# Reshaping an antibody Fv against a sugar O-acetyltransferase

An arginine on a surface loop, next to an aspartate, marked the site on this sugar O-acetyltransferase from the Terrabacteria group. A proline and nearby strand valines offered a nonpolar patch alongside these charges.

Target sequence, possibly a single domain: MGEGVEILGPLYVDYGYNVSIGAGSFINHGAYLMDGAPIRIGEHVFIGPNFGAYTAQHPLTVEERNAGLERALPITIEDDVWIGGDVTVLPGVTVGRGAVIGAGSVVTRDVPAGVVAAGNPCRVLREITECDRPACGRETE

Starting antibody Fv: VH: EVQLQQSGAELVRPGASVKLSCTASGFTFTDYWMHWVKQRPEQGLEWIGRIDPEDGDTRYAPKFQDKATITADTSSNTAYLQLSSLTSEDTAVYYCTRSGPGVKLVLGYWGQGTTLTVSS VL: DIQMTQTTSSLSASLGDRVTISCRASQDIGDALNWYQQKPDGTVKLLIYYAFLKNSGVPSRFSGSGSGTDYSLTISNLEQEDIATYFCQQSYDDPLTFGGGTKVEIK

Here is the predicted structure of the unmutated complex.
């Protein structure tokens, strides 16, 4: 746990020891961190309510699933990411530095740094630019 | 500055093995996946596989599963591609690449390429 | 395996022309489509990733578009240094696969 981490309960984990959270990060109510593989949350990450990080998956084939086969793949949320409420992140996914994930998204694949992404499946909508700053455009008025 | 410096050209006999190297600088080696790509004249680009240097985990394209071995040495920031049982089909330019930031399957930076010639 | 098809293997254009290179995937790849430039000396650089995101340092005349199975790279104002072979690549699933390339020449 980094300095200044704030977590609003309830928080659910499988093990707890495979979760790392960087300094200044905030996790809102109702998160589930399935840490069968490492879940790494960077610094200054803001996570909305009911976040789900699922590192475990079962095989797609019936034969393998009935044989009890299962694997876990790590999840990484890089620094400065903002995750909306009710977002689910699937096994093996990295959410790139400074990305914004829209509420209700299912993140099935890596999200590039510095973008706005949303949906189920989550897709990149656009790049975040200097025009997203509150001051942008004031000189034209 | 991100740099990927590949080893020099190789001339080898059929049936032999060769180990190509790719030395990285300008970034934290364990933070990014390293990939290897093959290019034959008139054949375009083929992905061989990748390694995560942090834990040594590898994945290979099916056609290279029994041909290629990818390793990494974190003390020297070097990725390796070993090719076994060489045939004329292995004559190609081999590129190492580093993943893009936050995107493990995007080939963000490329080395200069190493030419391998397999000749009887 | 996901097949990537660039039906045009070679094209000739004049300096200043608008050039469009096409790439088709054998299935929906969710905009996980990247474009690379290979210069005649063998140097390879990433131009566009995720269909439309421009890599750092890439000139503004390059842009990417498309979705689903159909993608394009556009050079809005062809320059001499743009003589190269352009490859698309899907990063949706392993194994990563490339299009056959499109060679751009000045006529």

All structures were modelled, and every effect came from comparing predicted interfaces, with nothing measured. Antibody residues carry HC (heavy chain) or LC (light chain) and are numbered sequentially along each chain; unprefixed residues belong to the target.

At the start, HC K104 reached G92, T94 and D110, while HC E54 paired with R40. LC Y92 and LC D93 met R109, LC D28 paired with R123, and residues in and beside CDR-L2 covered P112, V115 and V124. Each round modified the best design so far, called the parent sequence.

## Round 1: CDR-H3

HC P101→D + HC L105→R — predicted call: far worse. The proline had only grazed A113, and the leucine had made no steady contact. The variant could not be placed confidently on the target. Exchanging a rigid proline and a nonpolar leucine for charged residues may have altered the loop's shape, but the contacts offered no explanation.

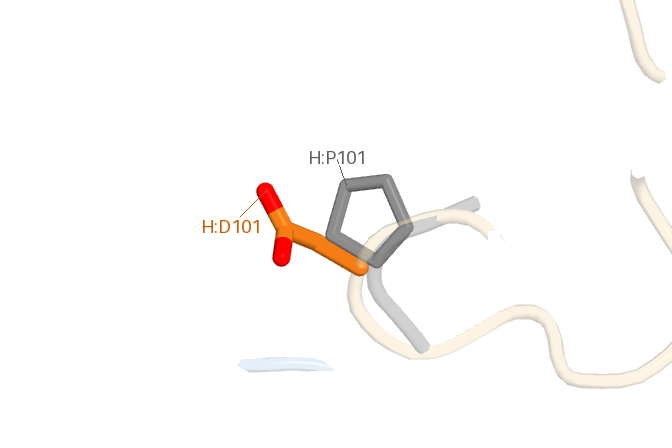
HC P101→D, with no target residue near enough to draw; close-ups show old side chains in gray, new ones in orange and target residues in blue. The close-ups each come from a single predicted structure, whose polar contacts are dashed; the discussion ignores those that don't recur across predictions.

## Round 2: CDR-L1 and CDR-L3

The predicted outcome of LC G30→W + LC Y92→W was a loss of binding. LC W30 lay against R123, which the glycine had merely brushed, and LC D31 gained a salt bridge to that arginine. LC W92 rested on R109 and P121, keeping the backbone hydrogen bond to R109 but losing the tyrosine's other hydrogen bond. Extra aromatic surface did not pay off in this pairing.

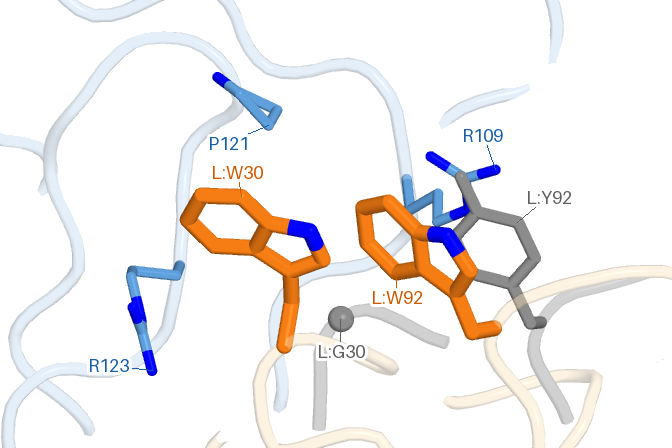
LC Y92→W + LC G30→W beside R109, P121 and R123.

## Round 3: The light-chain loops

Grafting LC G30→D + LC L53→G + LC Y92→S onto the parent sequence greatly loosened its predicted grip. No reliable pose emerged. LC L53 had covered P112, V115 and E127, and LC Y92 had lain against R109. Shrinking both plausibly removed needed packing, although the new aspartate near R123 could also have contributed.

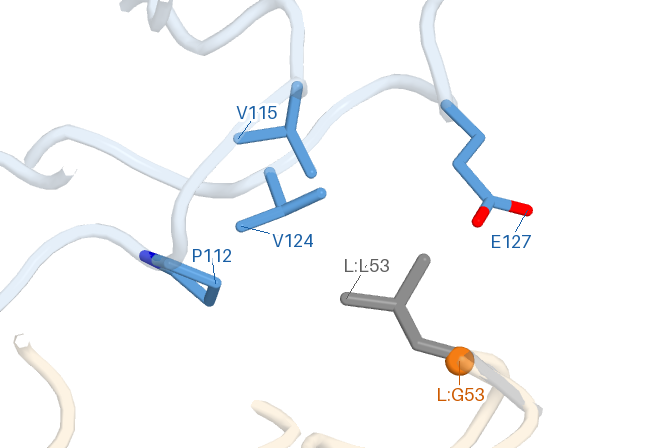
LC L53→G laid onto the parent's pose, near P112, V115, V124 and E127.

## Round 4: CDR-L1 and CDR-L3

LC G30→D + LC Y92→D — predicted call: worse. LC D30 formed salt bridges with R109 and R123, and LC D92 paired with R109. However, the tyrosine's packing and hydrogen bonds disappeared, as did the LC D93 bridge to R109. Neighboring carboxylates may have competed for the same arginine and repelled one another.

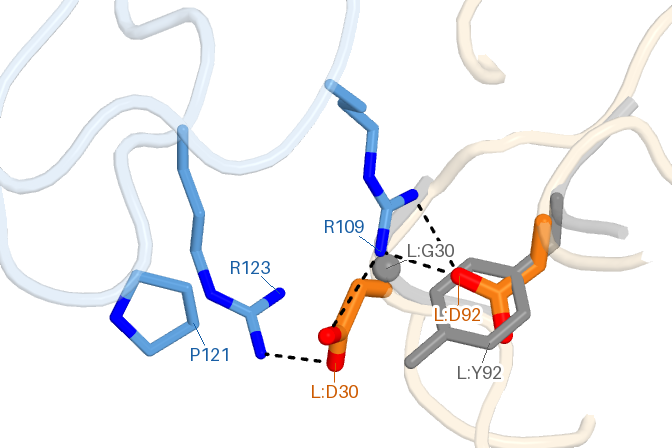
LC G30→D + LC Y92→D with R109, P121 and R123.

## Round 5: CDR-H2, CDR-H3 and CDR-L3

The computed outcome of HC R59→K + HC G102→V + LC Y92→L was a large loss of binding, with no dependable pose. Lysine retained the positive charge that had sat near R71, and leucine lacked the hydroxyl of the tyrosine facing R109. HC G102 had lightly touched E78, T94, G96, D110 and V111, so a branched valine may have been crowded there.

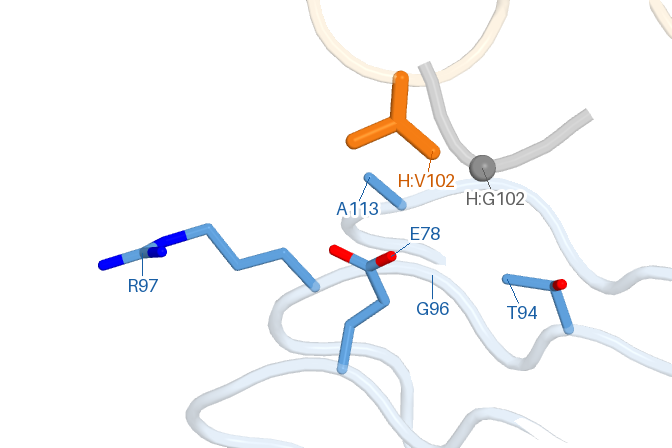
HC G102→V among E78, T94, G96, R97 and A113.

## Round 6: Light-chain framework, CDR-L2 and CDR-L3

Introducing LC Y49→W + LC L53→G + LC Y92→L sharply weakened the predicted hold on the target. The variant's position became uncertain. Framework residue LC Y49 and LC L53 had both leaned on P112, so enlarging one and stripping the other may have spoiled that fit. The tyrosine against R109 was lost too.

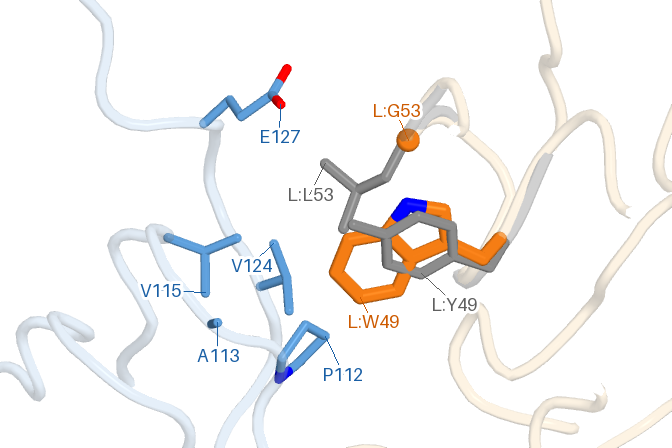
LC Y49→W + LC L53→G on the parent's pose, near P112, A113, V115, V124 and E127.

## Round 7: Light-chain framework and CDR-L2

LC Y49→M + LC Y50→I — predicted call: far worse. LC Y49 had rested on P112, while LC Y50 had pressed against V124 and hydrogen-bonded to its backbone. Without them, no convincing complex formed. The replacements were nonpolar but offered neither flat rings nor hydroxyls, suggesting that hydrophobicity alone was insufficient.

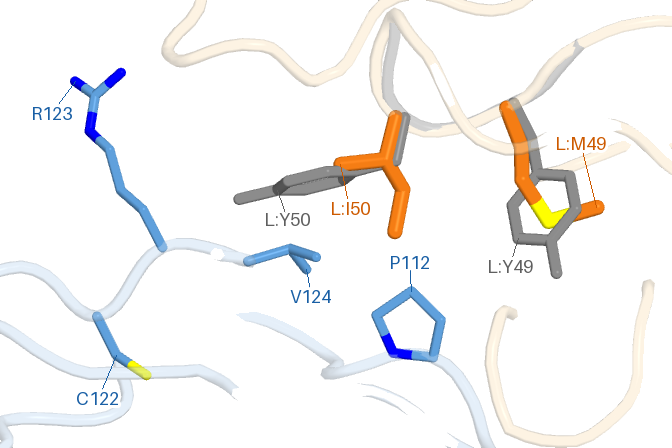
LC Y50→I + LC Y49→M on the parent's pose, beside P112, C122, R123 and V124.

## Round 8: CDR-H3 and CDR-L3

The predicted outcome of HC G100→Y + LC Y92→D was a steep loss of binding. The aspartate replaced the ring against R109, and no trustworthy pose remained. HC G100 had made no steady contact, but glycine permits backbone turns that tyrosine resists, so the loop may have been distorted.

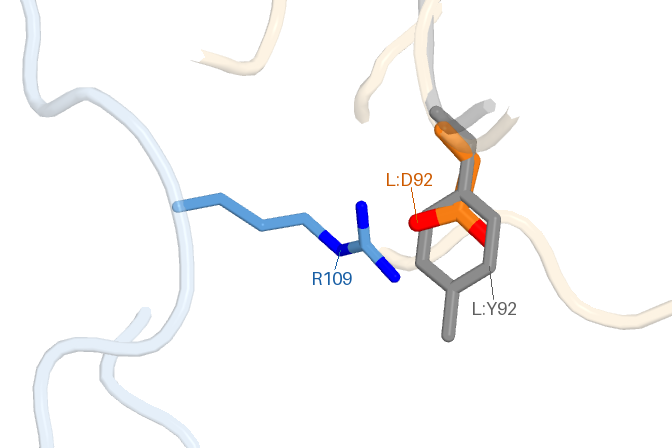
LC Y92→D on the parent's pose, next to R109.

## Round 9: CDR-H2 and CDR-L2

Grafting HC E54→L + LC F52→L onto the parent sequence greatly loosened its modelled grip, leaving the pose unresolved. Leucine could not reproduce the salt bridge from HC E54 to R40, and offered less surface than the LC F52 ring on V124. Either loss might have mattered.

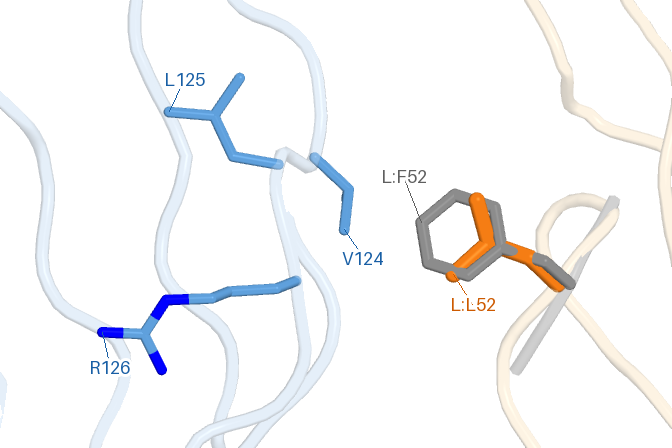
LC F52→L near V124, L125 and R126.

## Round 10: CDR-H3 and CDR-L2

HC G102→S + LC A51→V — predicted call: better. The small serine hydrogen-bonded to E78, which glycine had only skimmed. LC position 51 made no steady contact before or after, so any contribution was presumably indirect, and the LC D93 bridge to R109 was lost. Both replacements entered the parent sequence.

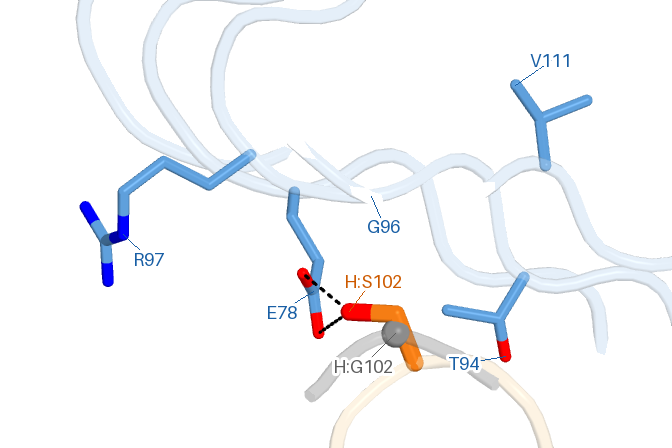
HC G102→S among E78, T94, G96, R97 and V111.

## Round 11: CDR-H3 and CDR-L3

The predicted outcome of HC P101→D + HC L105→R + LC P95→V was a gain in binding, and all were carried forward. None of these positions had steadily touched the target. Afterward, only HC R105 grazed the oppositely charged D110, while HC R59 no longer sat near the like-charged R71.

These small shifts hardly explained the gain. The same heavy-chain pair had fared badly in round 1, so its effect apparently depended on LC V95, the round 10 replacements, or both.

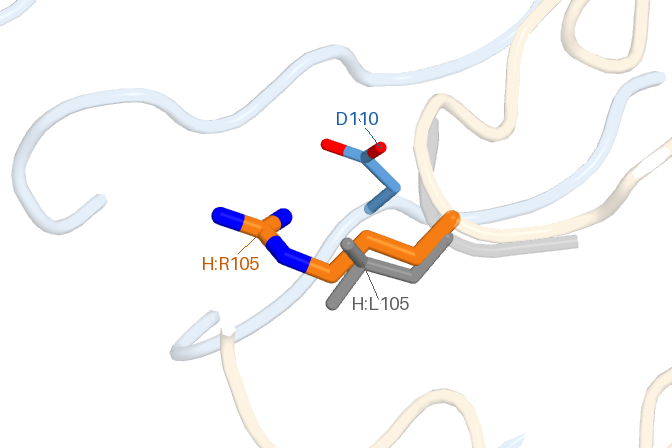
HC L105→R beside D110.

## Round 12: CDR-H3 and CDR-L2

Placing HC K104→N + HC R105→N + LC L53→H in the parent sequence severely weakened its predicted grip. No credible pose was found. HC K104 had hydrogen-bonded to T94 and the G92 backbone and formed a salt bridge with D110. Asparagines lacked the reach and charge of the residues facing that aspartate, while histidine brought polarity to the P112 and V115 patch.

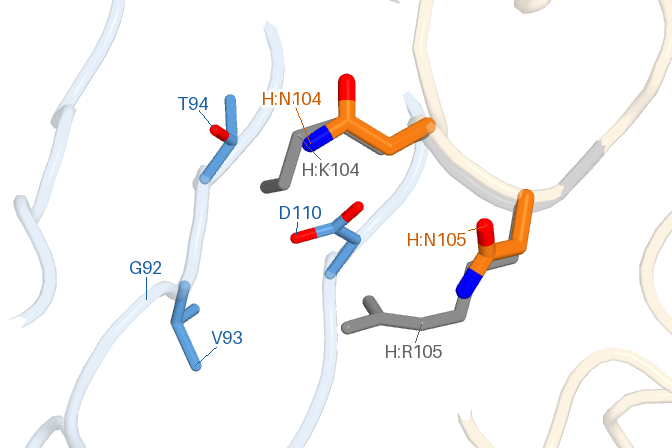
HC K104→N + HC R105→N on the parent's pose, with G92, V93, T94 and D110.

## Round 13: CDR-H3 and CDR-L3

HC S102→A + LC Y92→D — predicted call: better. Alanine surrendered the hydrogen bond to E78, leaving only light contacts, so that bond was evidently dispensable. LC D92 exchanged packing on R109 for a salt bridge. LC Y50 gained packing on V124, and LC D31 lost a bridge to R123.

Both replacements joined the parent sequence. Unlike in rounds 4 and 8, LC D92 came without LC D30 or HC Y100, and on a changed background.

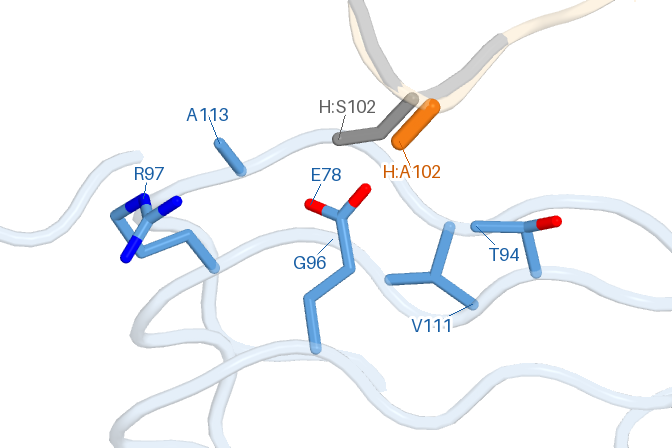
HC S102→A among E78, T94, G96, R97, V111 and A113.

## Round 14: CDR-L1 and CDR-L2

The computed outcome of LC I29→P + LC D31→Y + LC Y50→F was a major loss of binding, without a confident placement. Proline could have bent the backbone that hydrogen-bonded to R109, and tyrosine replaced an acid resting on R123. Phenylalanine kept a ring for R109, P112 and V124, but lacked the hydroxyl for bonding to the D110 backbone.

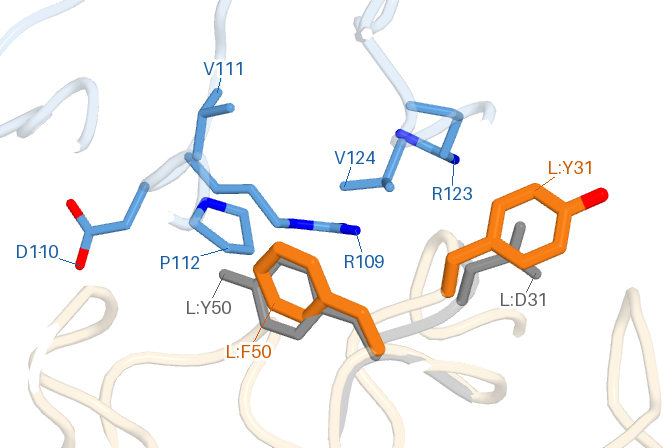
LC Y50→F + LC D31→Y on the parent's pose, with R109, D110, V111, P112, R123 and V124.

## Round 15: CDR-H3 and CDR-L1

Grafting HC V103→R + HC K104→Y + LC D31→L onto the parent sequence greatly loosened its expected grip. The pose was again unreliable. A long, charged arginine replaced the valine on P112, tyrosine could not supply the lysine's charge to D110, and leucine removed an acid beside R123. Each plausibly mismatched its surroundings.

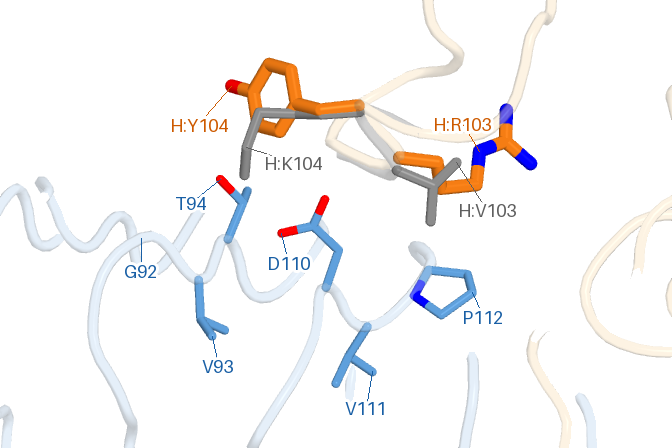
HC K104→Y + HC V103→R on the parent's pose, with G92, V93, T94, D110, V111 and P112.

## Round 16: CDR-L1 and CDR-L2

LC G30→D + LC F52→I — predicted call: worse. The aspartate bridged to R109 and R123 and kept the glycine's backbone hydrogen bond to R109, but lost the one to R123. Isoleucine made no steady contact where phenylalanine had covered V124 and R126. As in round 4, new salt bridges did not guarantee improvement.

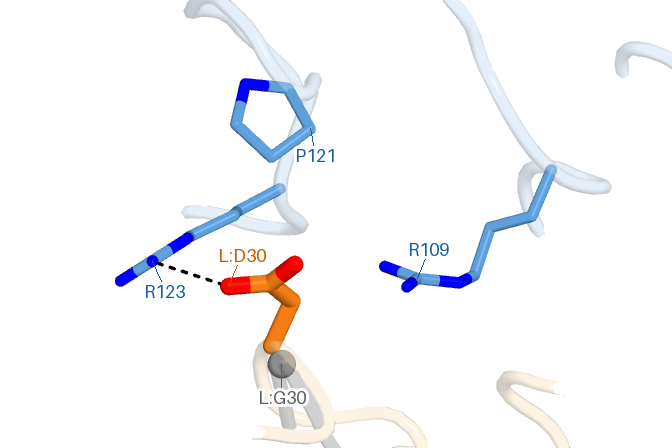
LC G30→D with R109, P121 and R123.

## Round 17: CDR-H3 and CDR-L1

The predicted outcome of HC S99→G + HC K104→P + LC G30→D was a large loss of binding, with no settled pose. HC S99 had made no steady contact, but proline removed the lysine's amine for G92, T94 and D110 and constrained the backbone. The aspartate again replaced the glycine that bonded to R109 and R123.

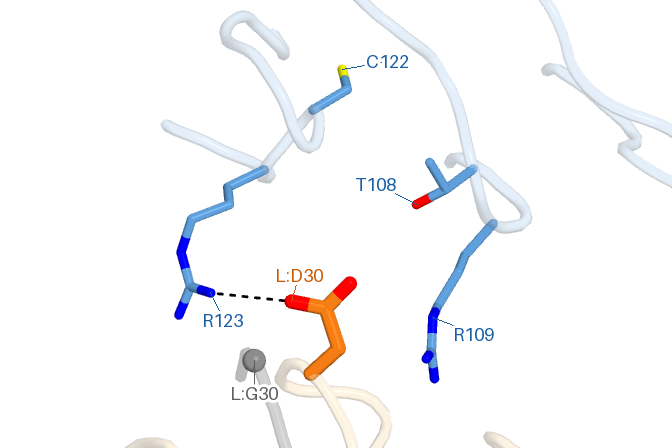
LC G30→D near T108, R109, C122 and R123.

## What this target wants from a binder

The round 13 design was the best overall, with a confidently modelled interface and far better predicted binding than the start. It carried HC P101→D + HC G102→A + HC L105→R + LC A51→V + LC Y92→D + LC P95→V.

Final sequence: VH: EVQLQQSGAELVRPGASVKLSCTASGFTFTDYWMHWVKQRPEQGLEWIGRIDPEDGDTRYAPKFQDKATITADTSSNTAYLQLSSLTSEDTAVYYCTRSGDAVKRVLGYWGQGTTLTVSS VL: DIQMTQTTSSLSASLGDRVTISCRASQDIGDALNWYQQKPDGTVKLLIYYVFLKNSGVPSRFSGSGSGTDYSLTISNLEQEDIATYFCQQSDDDVLTFGGGTKVEIK

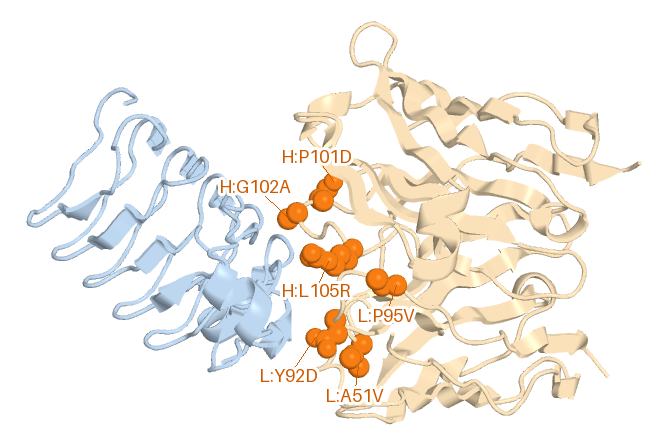
The whole final complex, with the target pale blue, the binder pale orange and side chains that differ from the start as orange spheres.

Replacements always came in groups, so individual preferences remained inferences. The predictions favored a long, positive lysine at HC 104 for G92, T94 and D110, an acid at HC 54 for R40, and a small residue at HC 102. Over P112, V115 and V124, they favored nonpolar HC V103 and LC L53 together with the rings of LC Y49, LC Y50 and LC F52.

Around R109 and R123, they favored backbone hydrogen bonds from LC I29 and LC G30, packing from LC D31 and LC A32, and, in the final background, an aspartate at LC 92. They disfavored combinations that replaced the lysine, thinned the nonpolar cover or put a side chain at LC 30, even when it added salt bridges.